Replacing interface residues in a nanobody against an archaeal response regulator

The starting design was a nanobody modelled against a two-component system response regulator from a Thermoplasmatota archaeon, with CDR2 lying mainly along a helix and CDR3 against the neighbouring loop. Structures were computed rather than measured, as was every verdict on whether a change helped, hurt or preserved binding.

Target sequence: MKKIIAVDDELDLLFTIKKVIEYSNDDYKVTTIDSGKKLFQQLKKETPDLILLDIMMPVENGWEIHKKIKSTPEWSRIPIIFISSVVDDTSKRTAREMGDDYLEKPFTFDDLNTKIKNVLNKIK

Starting nanobody: EVQLVESGGGLVQAGGSLGLSCSASGLTVRSYIMGWYRQAPGKQREFVARILPGTLTEYADTVKGRFTISRDNAKNTVYLQMNSLKPEDTAVYYCSSYLLGGTPYWGQGTLVTVSS

Folding the sequences together gives this model.
Amino acid sequence: MKKIIAVDDELDLLFTIKKVIEYSNDDYKVTTIDSGKKLFQQLKKETPDLILLDIMMPVENGWEIHKKIKSTPEWSRIPIIFISSVVDDTSKRTAREMGDDYLEKPFTFDDLNTKIKNVLNKIK
Amino acid sequence: EVQLVESGGGLVQAGGSLGLSCSASGLTVRSYIMGWYRQAPGKQREFVARILPGTLTEYADTVKGRFTISRDNAKNTVYLQMNSLKPEDTAVYYCSSYLLGGTPYWGQGTLVTVSS
């Protein structure tokens, strides 16, 4: 069972992401979270195999959340795929330099699935 | 260029059935979230049904059990089978397509009139 956390403040998108990922692979379980506060509460309970992290969120953006995760030894090795509608070479370079990945909105299910498989296969 | 062309609308008696089609070009329906929305006179456009990549479907509560959305990837076409039609189903029906985190494309619509 691979455990995935999806973090985005757009609830309809979160629910859709959970449905399509879990439909594509019975071994995947997605937990949907709509804030940084709830994410950190979840991380204290259980470490996921992957985090899908939206950058543009109203209270605490994905870069701030990412920094907190990477500065915490217990969580610093959790792979992250950023999701953003902002296309910016600096943001893409930053994600790759940290060993994480980036998925630009809008995206197909195939694009999302490929990114997830690539990250999870490297962990095994 | 993305184009969505609806067909199959018309006049039908209450209790009857009608099948709508949406032919797509400029995109592959297999990869998109495809949907049907409707707009009755003087009302806002409302969700009817959608089909996610794969075979996952979702319906508005008002049409569950009566309407069925399906997809034919080989024909690049999406269908809406409407059974047990009611006068409140009268509307212009629009096909939609979108990617995750994106904004939808829309067809021009097809009119469905359900008479008493």

Numbering runs sequentially along each chain, without an antibody scheme. The binder's Leu52, Pro53 and Leu56 covered a patch formed by the target's Lys19, Val20, Tyr23 and Phe109, while its Leu99 and Leu100 reached the target's Pro106 to Thr108. Each round modified the best design so far, the incumbent.

The first round tried Y98K in CDR3, where the binder's tyrosine had no steady target contact. The binder bearing it was predicted to stick better than the starting design, and became the incumbent. Lys98 only grazed the target's Asp12, so a loose electrostatic attraction may have helped.

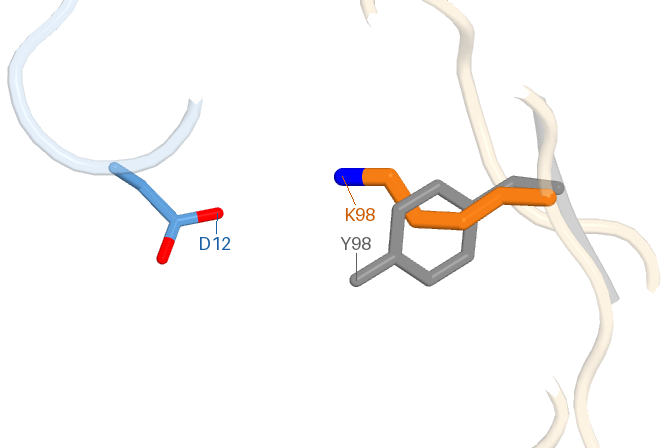
Y98K beside the target's Asp12, with the old side chain gray, the new one orange and target residues blue. These views use one predicted model apiece and draw its polar contacts as dashes; the discussion ignores those that don't recur across predictions.

Next came L52V in CDR2, replacing a leucine that rested on the target's Lys19 and Val20. With valine swapped in, the design ended up a far weaker predicted binder. No reliable pose emerged, so one can only suspect that valine was too short to reach the helix.

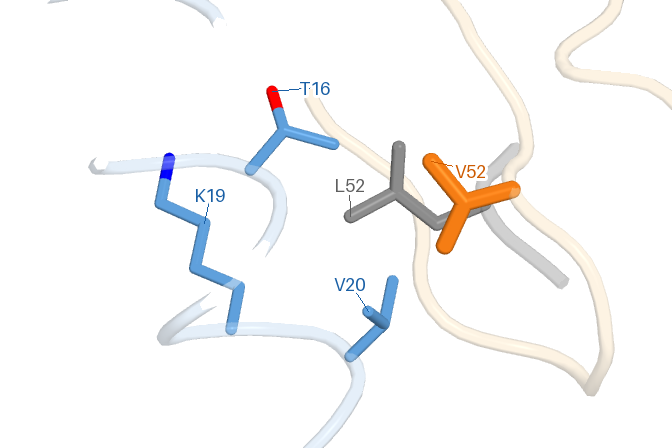
L52V with the target's Thr16, Lys19 and Val20.

L100I altered a CDR3 leucine that lay against the target's Leu13, Thr16, Phe107 and Phe109 and shared a backbone hydrogen bond with Phe107. This binder was expected to bind less avidly than the incumbent. Isoleucine kept the hydrogen bond but lost Leu13, and the binder's Arg30 lost a salt bridge to the target's Asp110. Branching nearer the backbone may have shifted the fit in this setting.

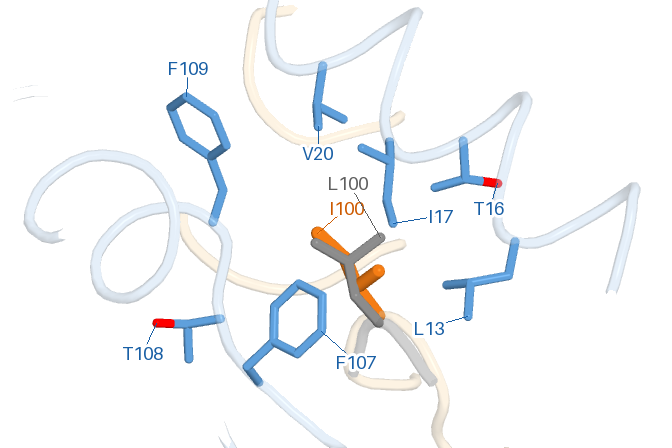
L100I among the target's Leu13, Thr16, Phe107 and Phe109.

K98S removed the lysine that brushed the target's Asp12. The replacement weakened the predicted interaction. Serine, like the original tyrosine, made no steady contact, which supported the idea that positive charge was useful here.

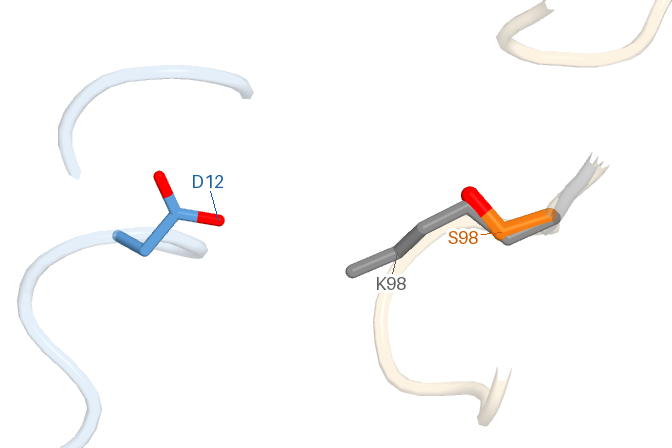
K98S near the target's Asp12.

L99Y replaced the CDR3 leucine nestled against the target's Pro106, Phe107 and Thr108. The variant's computed engagement with the target faded sharply. The complex could not be modelled with confidence, though an aromatic ring may simply have been too bulky.

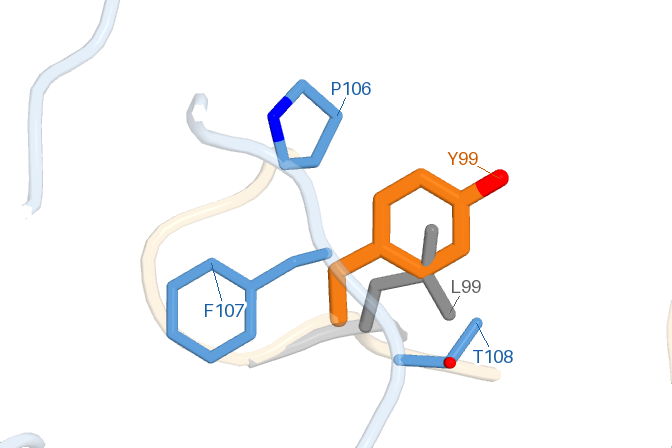
L99Y with the target's Pro106, Phe107 and Thr108.

L99S put a small polar residue in place of that same loop-facing leucine. This binder was predicted to stick far worse than the incumbent. Again there was no trustworthy pose, and serine presumably offered too little nonpolar surface.

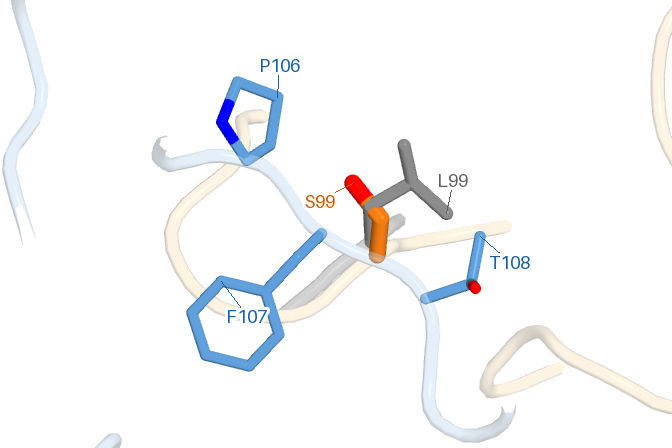
L99S with the target's Pro106, Phe107 and Thr108.

The next round paired P53V with L100I. The CDR2 proline had touched the target's Phe109, and the leucine had spanned Leu13, Thr16, Phe107 and Phe109. Together they produced a stronger predicted binder, and both were kept. Val53 reached Val20 and Tyr23 as well as Phe109, while Ile100 held on to just the two phenylalanines. The binder's Ile33 also met Phe109, although its Leu52 left Lys19 and Val20. Since L100I alone had hurt, the gain probably came from valine covering more of the hydrophobic patch.

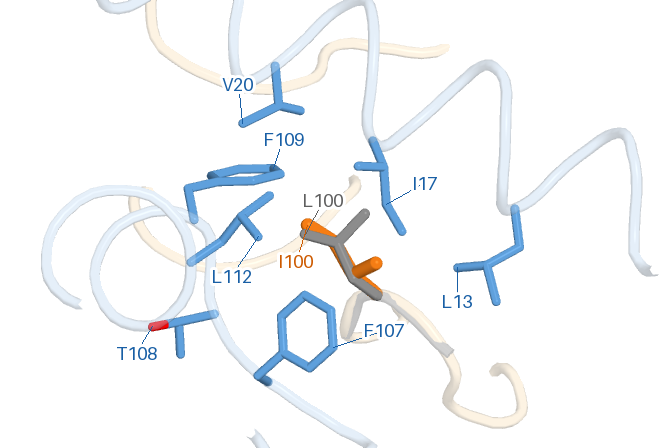
L100I, from the paired round, with the target's Leu13, Phe107 and Phe109.

G101E added a side chain where a CDR3 glycine skimmed the target's Leu13, Lys105 and Pro106. This design was expected to bind far less avidly than the incumbent. Glutamate leaned on Leu13 and formed a salt bridge with Lys105, but also came close to the target's Glu10. Charge repulsion, or the loss of glycine's backbone freedom, may have outweighed the new bridge.

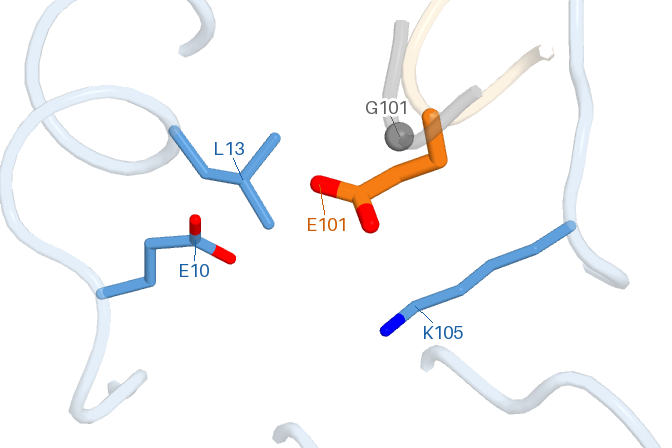
G101E with the target's Glu10, Leu13 and Lys105.

In CDR1, S31N replaced a serine lying against the target's Thr108. It strengthened the predicted interaction and was carried forward. Asn31 retained that contact and added hydrogen bonds to the Asp110 side chain and the backbones of Phe109 and Asp110. An amide can both donate and accept hydrogen bonds, which probably suited this polar spot enough to offset a lost salt bridge between the binder's Arg50 and the target's Asp12.

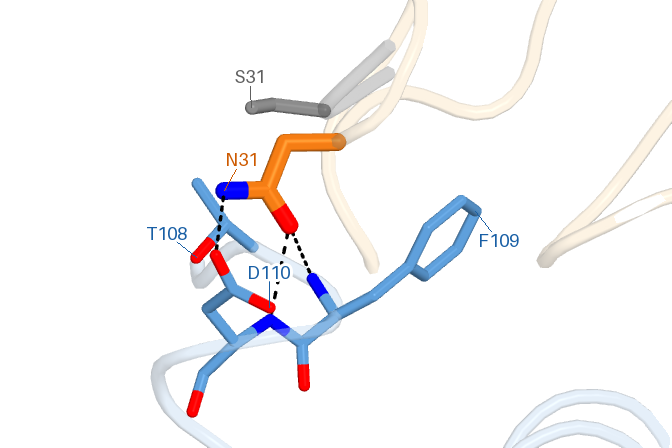
S31N with the target's Thr108, Phe109 and Asp110.

Next door, Y32V replaced a tyrosine in only glancing contact with the target's Thr108 and Phe109. Predicted engagement intensified, making this the new incumbent. Valine's own contacts were just as faint, so the benefit was probably indirect. The binder's Asn31 gained a hydrogen bond to Thr108, its Ile33 reached Thr16, and its Arg50 moved away from the like-charged Lys19 and paired with Asp12 again, although its Thr55 stopped hydrogen bonding to Tyr23.

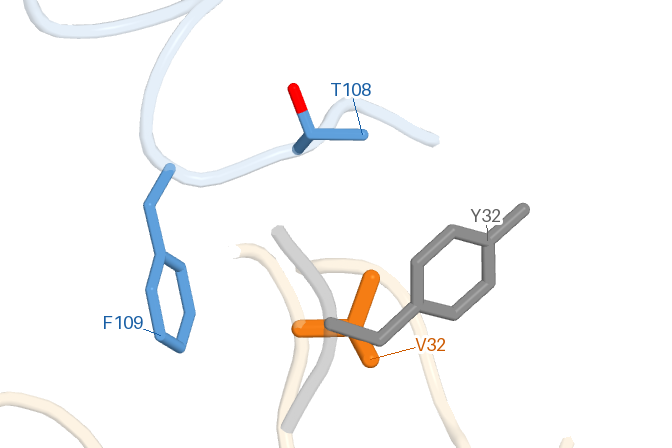
Y32V beside the target's Thr108 and Phe109.

G54K changed a CDR2 glycine that just reached the target's Tyr23. The binder bearing it was predicted to stick about as well as the incumbent, which stayed in place. Lysine settled against Tyr23, but the binder's Arg50 lost Asp12 and its Ile100 slipped off Leu13, so gains and losses may have cancelled.

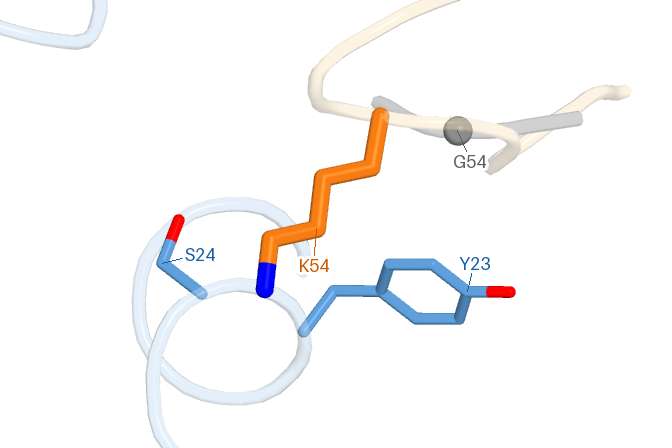
G54K with the target's Tyr23 and Ser24.

I33L exchanged a CDR1 isoleucine that sat on the target's Thr16 and Phe109. With leucine swapped in, modelled binding was much like the incumbent's, and isoleucine stayed. The contacts were the same, suggesting that either shape would serve.

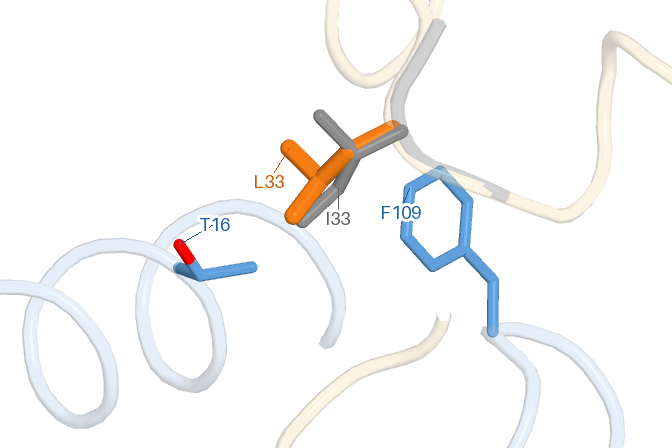
I33L with the target's Thr16 and Phe109.

L99I returned to the leucine on the target's Pro106, Phe107 and Thr108. This binder was expected to bind less avidly than the incumbent. Isoleucine touched the same residues, so the contacts did not explain the drop, though leucine's shape may have fitted more snugly.

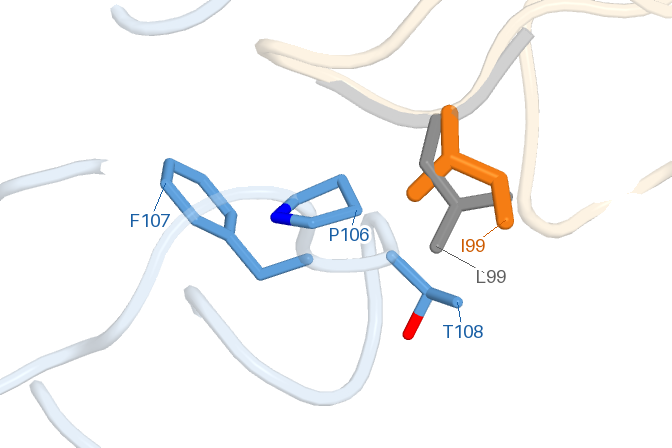
L99I with the target's Pro106, Phe107 and Thr108.

V53L enlarged the valine covering the target's Val20, Tyr23 and Phe109. It left the predicted interaction about the same and was not adopted. Leucine covered the same residues, with some reshuffling nearby, so the patch apparently had room for extra bulk without rewarding it.

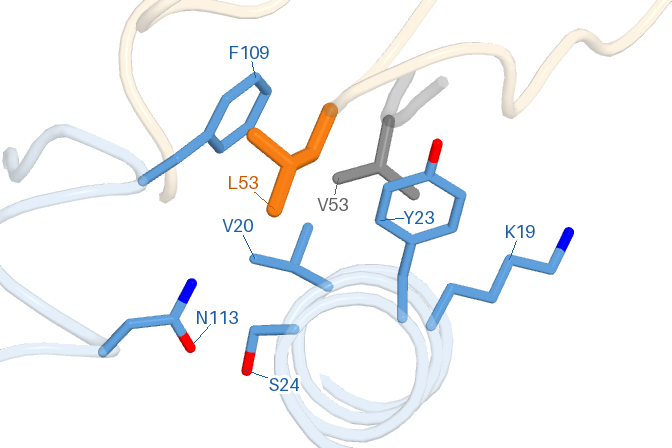
V53L with the target's Val20, Tyr23 and Phe109.

E58N and L99V came together, replacing a CDR2 glutamate that by now only brushed the target's Phe15 and the leucine on Pro106 to Thr108. The variant's predicted engagement faded. Asn58 had no steady contact, Val99 kept leucine's partners, and the binder's Arg50 lost its bridge to Asp12. Neither replacement was tested alone, so the blame could not be divided.

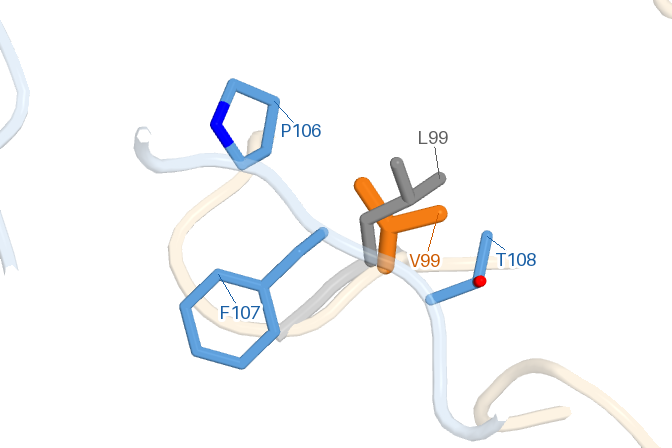
L99V, from the paired round, with the target's Pro106, Phe107 and Thr108.

G54D and G102M replaced glycines in CDR2 and CDR3 that lightly touched the target's Tyr23 and Pro106, respectively. The binder bearing both was predicted to stick far worse than the incumbent. Each new side chain pressed against that same neighbour, so the contacts offered no explanation. Position 54 had tolerated lysine, but either aspartate there or methionine at 102 could have been responsible.

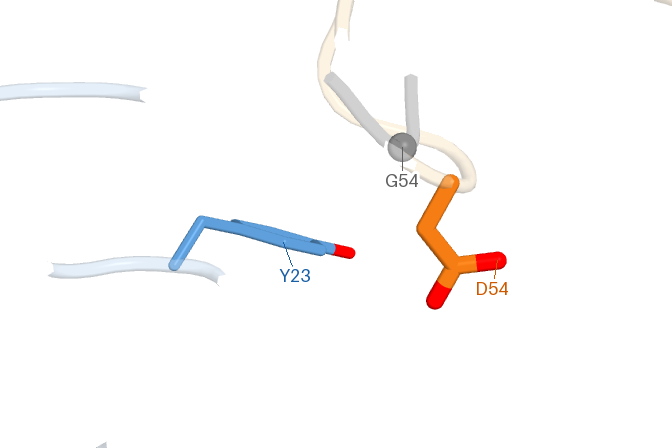
G54D, from the paired round, beside the target's Tyr23.

The best design overall was therefore the one reached with Y32V, carrying S31N, Y32V, P53V, Y98K and L100I. It had a confidently modelled interface and was predicted to bind far better than the start.

Final nanobody: EVQLVESGGGLVQAGGSLGLSCSASGLTVRNVIMGWYRQAPGKQREFVARILVGTLTEYADTVKGRFTISRDNAKNTVYLQMNSLKPEDTAVYYCSSKLIGGTPYWGQGTLVTVSS

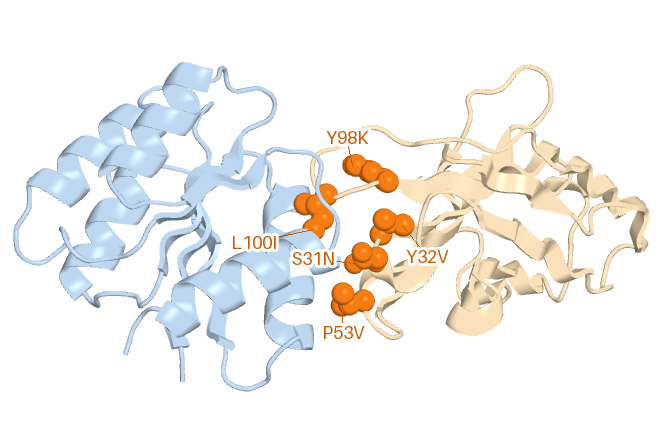
The final complex, with the target pale blue, the binder pale orange and side chains that differ from the start as orange spheres.

For this target, the predictions favored aliphatic side chains over the hydrophobic surface between helix and loop. That meant leucine at binder position 99 against Pro106 to Thr108, valine or leucine at 53 over Val20, Tyr23 and Phe109, and isoleucine or leucine at 33. Leucine beat valine at 52. Ile100 ended up against Leu13, Thr16 and both phenylalanines, with the backbone bond to Phe107 intact, but was never shown to beat leucine.

Around that core, the models favored asparagine at binder position 31 for hydrogen bonds to Thr108 through Asp110, valine over tyrosine at 32, and positive charge near the target's Asp12, supplied by Lys98 and Arg50. They argued against replacing Leu99, putting glutamate at 101 near the target's Glu10, or combining Asp54 with Met102. Added contacts, even a salt bridge, did not by themselves guarantee better predicted binding.